Scientist: The target is a bacterial HPr domain-containing protein, with this sequence: MVEKEIWVENRLGLHARPAAQVAQLAQKFDGDIILEKDGARVNARDLLALLALDCPQGTRLVLRAIGPQAQEAAAAIFSLFARKFGEK

The starting design is a 73-residue minibinder: GRSARERAKREFEEAKEIHEQLFKLIEKKLKRLKKKIDSGEGADEAEAEAEKLLRIYEKVQKEYREAEKEYRQ

How does it sit on the target?

Colleague: All structures and binding changes here are computed, reflecting how a model judges each variant's interface, and none is measured. The binder lays two helices against the target. On helix 1, E14 forms a salt bridge with target R17, and I18 rests on target A16, R17 and A20. Binder L22 meets the target's L47, L48 and L51, while L25, I26 and K29 gather around that same L48.

On helix 2, I56 covers target L51 and A52, and K59 pairs with target D54. Binder E63 lies against target H15 and hydrogen-bonds to the backbone of A16. The target's H15, D46 and D54 are in loops, and the rest of the site is helical.

Scientist: Each round mutates the best design so far, which we call the reference. Tell me what I18E in the binder does to affinity.

Colleague: It lowers predicted affinity. Isoleucine covers target A16, R17 and A20, and with glutamate the model finds no reliable placement for the binder. A charge probably sits poorly against the alanines, even with an arginine nearby.

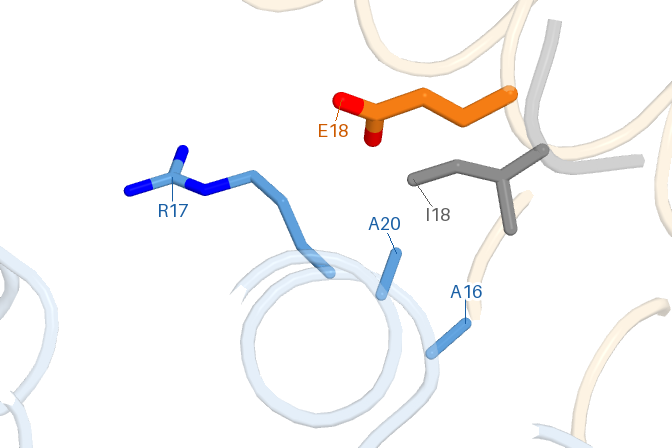
I18E beside target A16, R17 and A20, with the old side chain gray, the new one orange and target residues blue. Throughout, dashed lines are the polar contacts of just the one model drawn; the discussion ignores those that don't recur across predictions.

Scientist: Will the target be bound less tightly after E14Q, L22Y and E63F together?

Colleague: Yes, less tightly, by prediction, and the docking becomes uncertain. The mutations remove the charge that pairs with target R17, put a large aromatic ring at the target's leucine patch, and take away the carboxylate that bonds to its A16 backbone. Any of these could contribute.

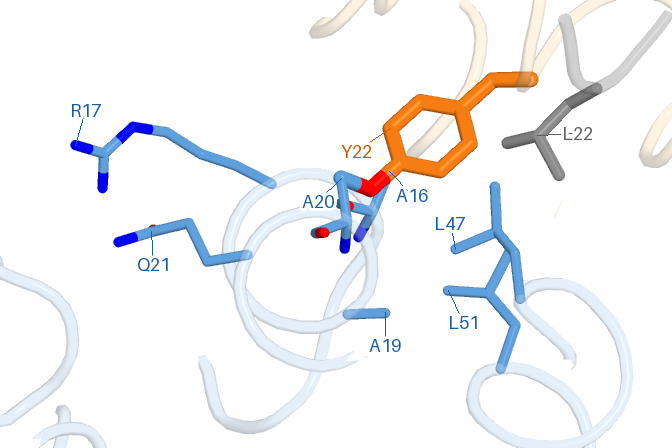
L22Y with target A16, R17, A19, A20, Q21, L47 and L51.

Scientist: I need a short answer: what is the expected effect of L22N on binding?

Colleague: It is expected to diminish binding. Leucine nestles against target L47, L48 and L51, whereas the asparagine variant has no dependable pose. A shorter, polar side chain is likely a poor partner for those oily surfaces.

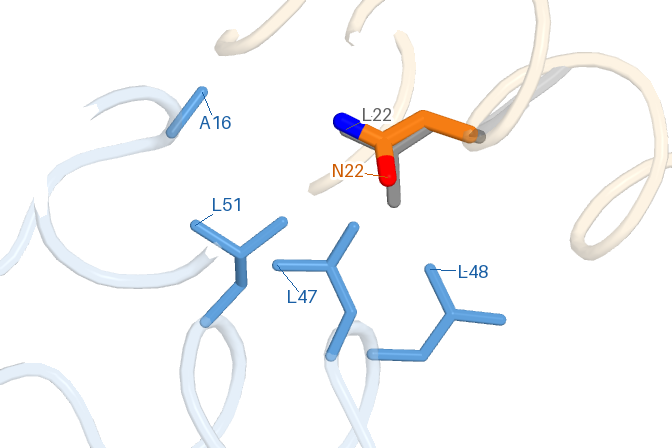
L22N with target A16, L47, L48 and L51.

Scientist: What does L22F do to affinity?

Colleague: It lowers it in the prediction. Phenylalanine is hydrophobic too, yet the model cannot settle on how this variant docks. I infer that the target's leucine patch cares about size and shape as well.

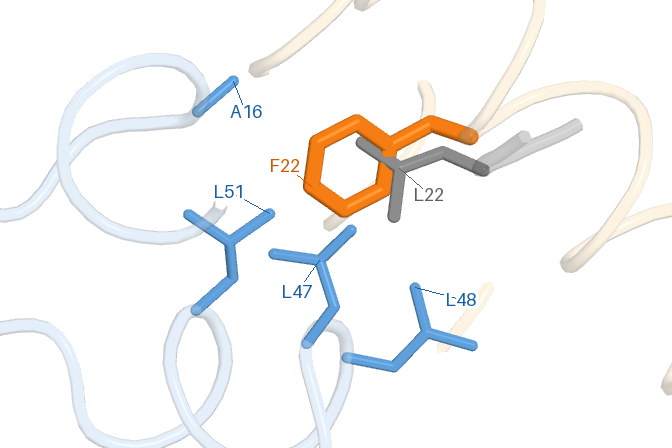
L22F with target A16, L47, L48 and L51.

Scientist: Is binding weaker after K34Q?

Colleague: No, it is predicted to be about equally tight. Neither lysine nor glutamine at this helix 1 position makes lasting contact with the target. The starting design remains the reference.

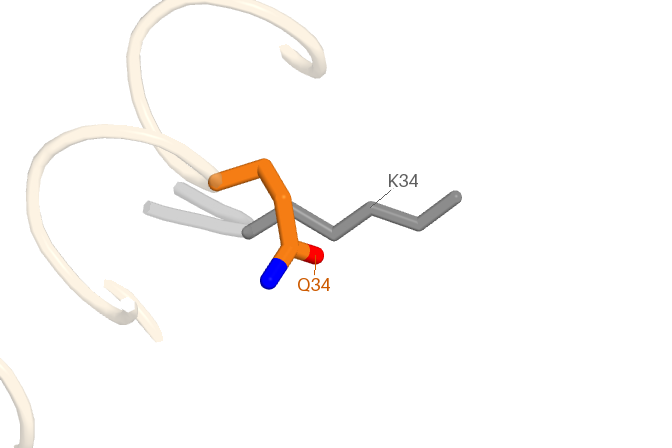
K34Q, with no target residue near enough to draw.

Scientist: What should I expect from R10M, I18Y and L25A in one round?

Colleague: Diminished binding is expected, with no trustworthy pose. Binder R10 has no steady contact to lose. Tyrosine may crowd the spot I18 fills over target A16, R17 and A20, and alanine may fall short of target L48, which L25 touches. This round cannot separate their effects.

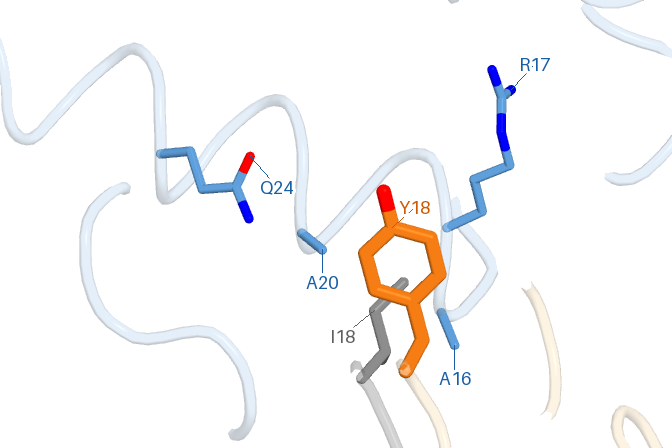
I18Y with target A16, R17, A20 and Q24.

Scientist: Tell me what K24V does to affinity.

Colleague: It raises predicted affinity, and this variant becomes the reference. Position 24, on helix 1, has no steady target contact before or after. Elsewhere, binder E63 gains a hydrogen bond to target H15, while binder K59 loses its salt bridge to target D54. The effect seems indirect, and the contacts don't fully explain it.

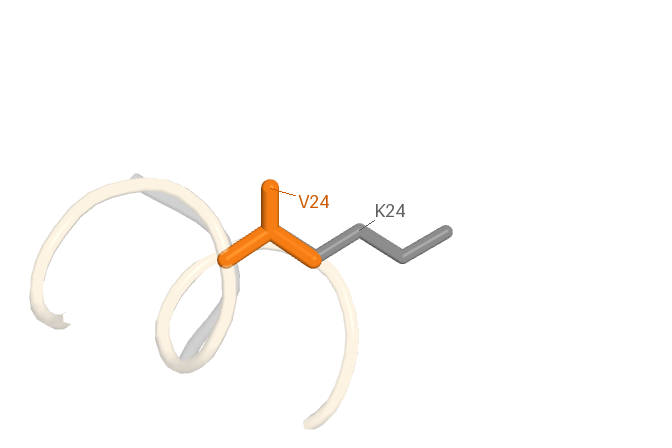
K24V, with no target residue within drawing range.

Scientist: Is the target held less tightly after E14S, L22K and E63R?

Colleague: Yes, far less tightly in the model, which no longer places the binder with confidence. Serine cannot form the salt bridge to target R17, lysine brings a charge to the target's leucines, and arginine reverses the charge beside its H15. Each is a plausible cause, but none is tested alone.

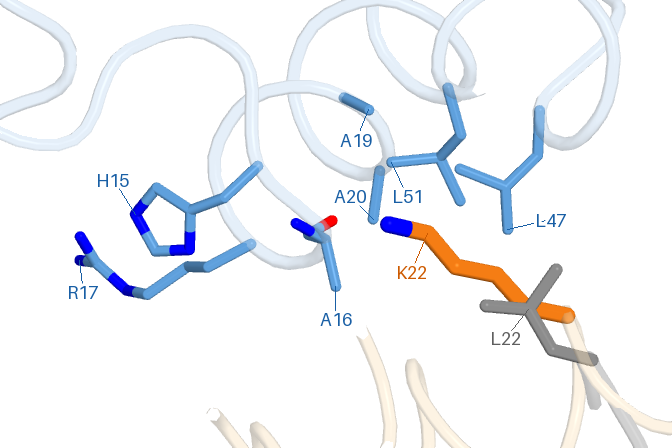
L22K, with the variant laid onto the earlier design's pose, near target H15, A16, R17, A19, A20, L47 and L51.

Scientist: Briefly, how is A50I expected to affect binding?

Colleague: It is expected to weaken it. Neither side chain at this helix 2 position keeps in touch with the target, so the contacts offer no explanation. The extra bulk might disturb the binder's own packing.

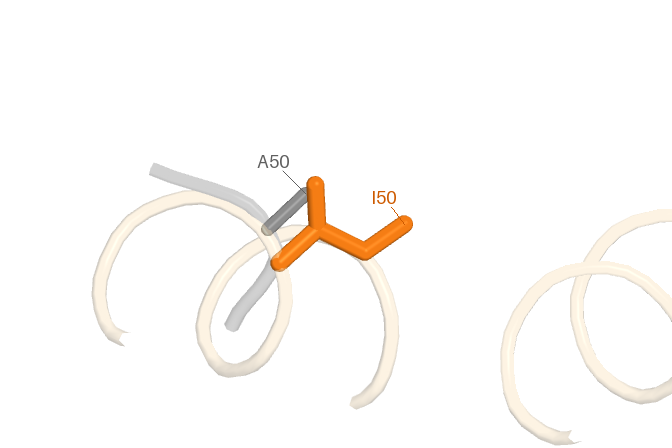
A50I, with no target residue close enough to show.

Scientist: What happens to affinity with V60I?

Colleague: The prediction is that it falls. In the reference, V60 on helix 2 sits against target A16, but isoleucine only grazes A16 and L51. Binder L25 also loses its contact with target L48, and E63 its hydrogen bond to target H15. One extra carbon may be enough to nudge the helices out of place.

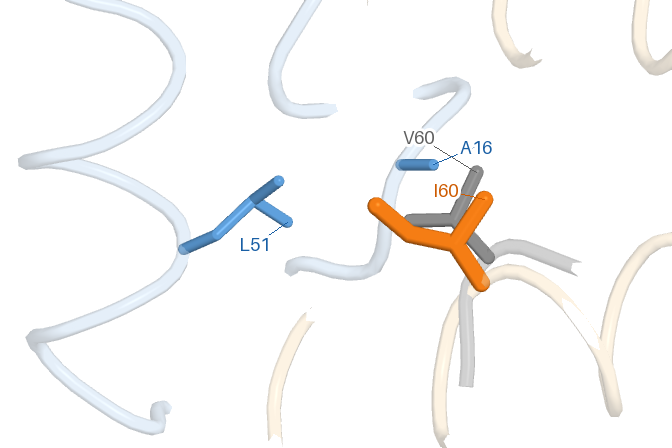
V60I with target A16 and L51.

Scientist: Will I18S loosen the binder's hold?

Colleague: Yes, a great deal, according to the prediction. The fit over target A16, R17 and A20 gives way to an uncertain pose. Serine is small and polar, and together with the glutamate result it suggests that this spot needs a substantial nonpolar side chain.

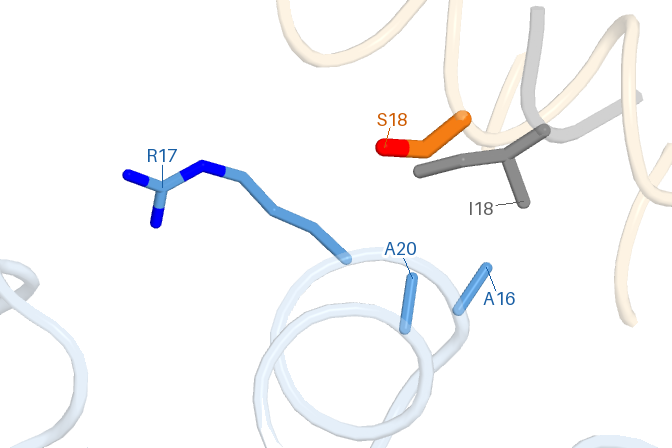
I18S with target A16, R17 and A20.

Scientist: For my report, what is the expected effect of E63N?

Colleague: It is expected to diminish binding sharply. Glutamate lies against target H15 and hydrogen-bonds to it, while asparagine leaves the model unsure where the binder belongs. Asparagine can form hydrogen bonds, but it is shorter and neutral, so reach, charge or both probably matter.

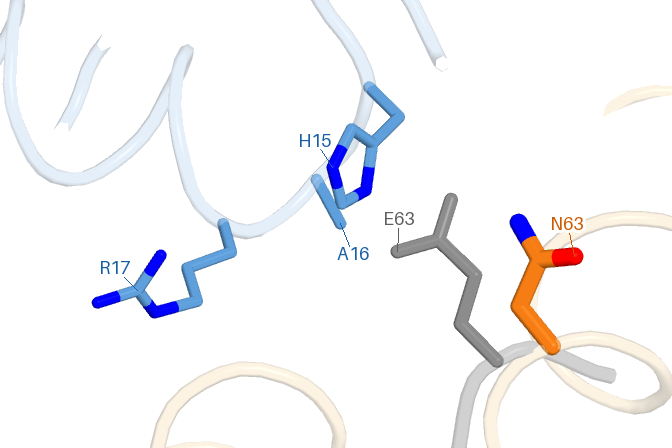
E63N, with the variant superposed on the earlier design's pose, beside target H15, A16 and R17.

Scientist: Tell me what L25Q does to affinity.

Colleague: It raises computed affinity, so the reference now carries K24V and L25Q. Leucine rests on target L48, whereas glutamine just brushes L48 and D46. Binder I56 picks up contact with target L48, and I18 loses contact with target R17. A polar group may suit this border between an aspartate and the leucine patch, though such light contacts leave the reason uncertain.

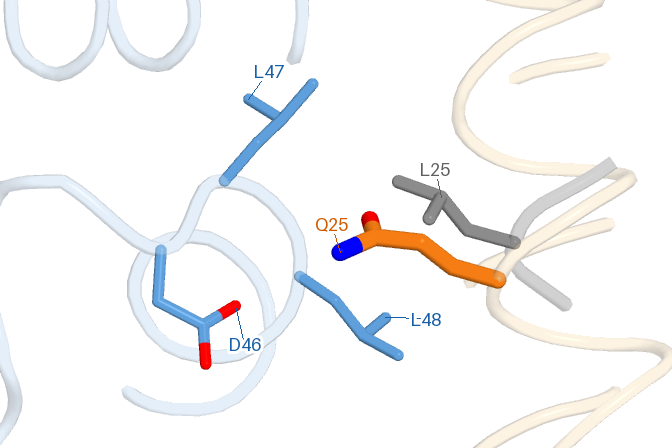
L25Q with target D46, L47 and L48.

Scientist: Will the target be bound less tightly after I26V, L53V and I56V?

Colleague: No, more tightly, as modelled, and all three join the reference. Each valine keeps its predecessor's partners: V26 and V53 touch target L48, and V56 touches target L48, L51 and A52. Binder Q25 now hydrogen-bonds to target D46 and to the backbone of L48, and V60 settles onto target A16. Smaller side chains may let the helices sit closer, but no single mutation can take the credit.

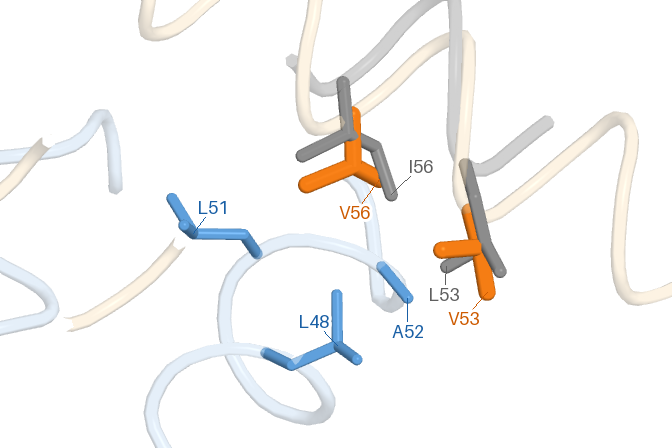
I56V and L53V with target L48, L51 and A52.

Scientist: In short, what is expected of K52T?

Colleague: No appreciable effect on binding is expected. The binder's K52, on helix 2, leans on the target's A52, and threonine does the same. That contact apparently needs neither lysine's length nor its charge. The reference keeps lysine.

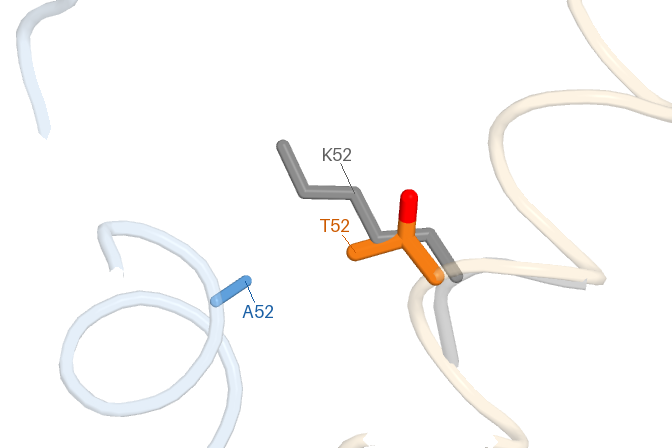
Binder K52T beside target A52.

Scientist: What do G1S, K36L and I37V do to affinity?

Colleague: They leave predicted affinity about where it is, and are not kept. Position 1 is at the binder's tip, and 36 and 37 are on helix 1, all without steady target contact in either version. Binder E63 loses its hydrogen bond to the target's A16 backbone, at no evident cost.

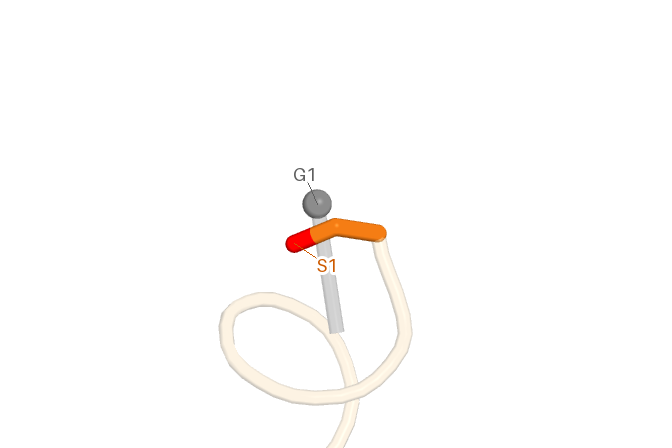
G1S, with no target residue near enough to appear.

Scientist: Is the target bound less tightly after K9R?

Colleague: No, about as tightly in the prediction, so the reference stands. The mutation keeps a positive charge early in helix 1, where neither side chain engages the target.

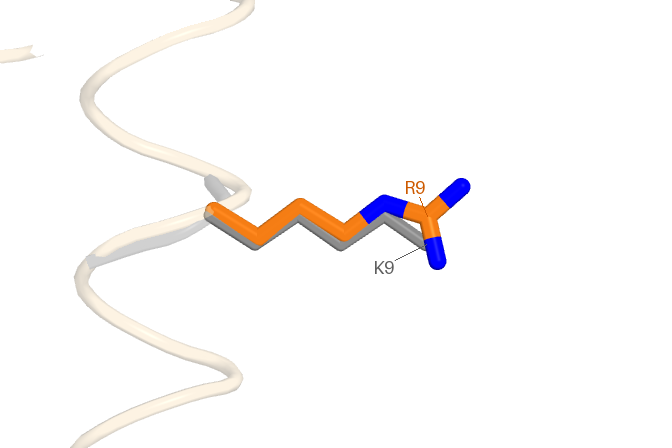
K9R, with no target residue in drawing range.

Scientist: And the expected effect of S3T, K9R and E17S together?

Colleague: Essentially none is expected, and the reference is unchanged. These helix 1 positions form no lasting target contacts before or after, which may be why even losing the charge of binder E17 is tolerated.

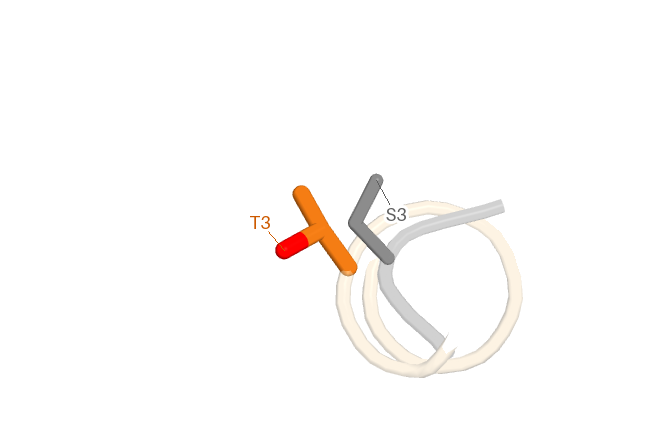
S3T, with no target residue close enough to draw.

Scientist: Tell me what L22F does to affinity in the current reference.

Colleague: It lowers predicted affinity greatly. Phenylalanine touches target L47, L48 and L51 just as leucine does, but binder Q25 loses both its hydrogen bond to target D46 and its packing against L48. The ring may prop that stretch of helix away from the target. Touching the same residues does not guarantee the same fit.

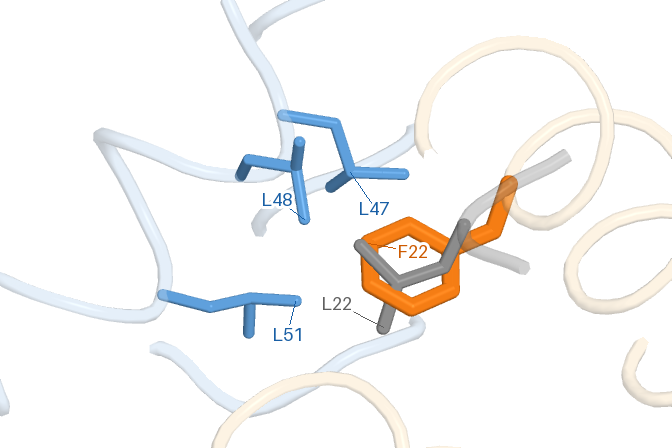
L22F with target L47, L48 and L51.

Scientist: Which design comes out best overall?

Colleague: The one carrying K24V, L25Q, I26V, L53V and I56V. It is predicted to bind far better than the start, and its interface is modelled with confidence. Its sequence is: GRSARERAKREFEEAKEIHEQLFVQVEKKLKRLKKKIDSGEGADEAEAEAEKVLRVYEKVQKEYREAEKEYRQ

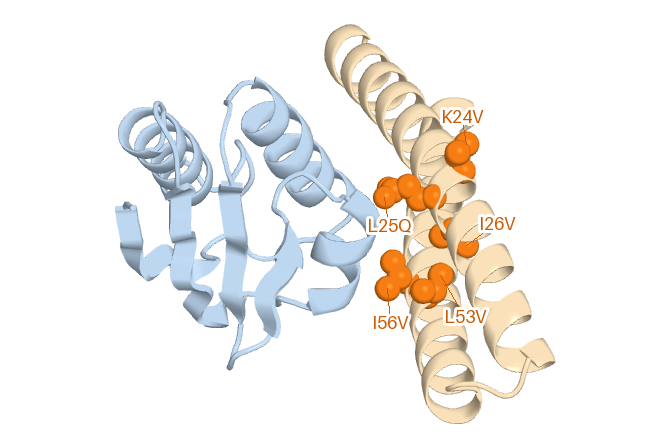
The whole final complex, with the target pale blue, the binder pale orange and side chains that differ from the start as orange spheres.

Scientist: What does this target want from a binder?

Colleague: The predictions favor a closely fitted hydrophobic center. That means isoleucine at binder position 18, over target A16, R17 and A20, and leucine at 22, against target L47, L48 and L51. Around these they favor compact side chains: valines at 26, 53 and 56, supported as a group, flank target L48, and valine at 60 rests on target A16.

At the edges they favor polar partners. Binder E63 bonds to target H15 and the A16 backbone, and Q25 to target D46 and the L48 backbone. Binder E14 keeps its salt bridge to target R17, though it is never mutated alone, while the bridge to target D54 appears dispensable. Away from the interface most mutations make little difference, but valine is preferred at 24, for unclear reasons.

The predictions argue against polar or charged residues at 18 and 22, an aromatic ring at 22, the step up to isoleucine at 50 or 60, and trading the glutamate at 63 for a shorter, neutral side chain.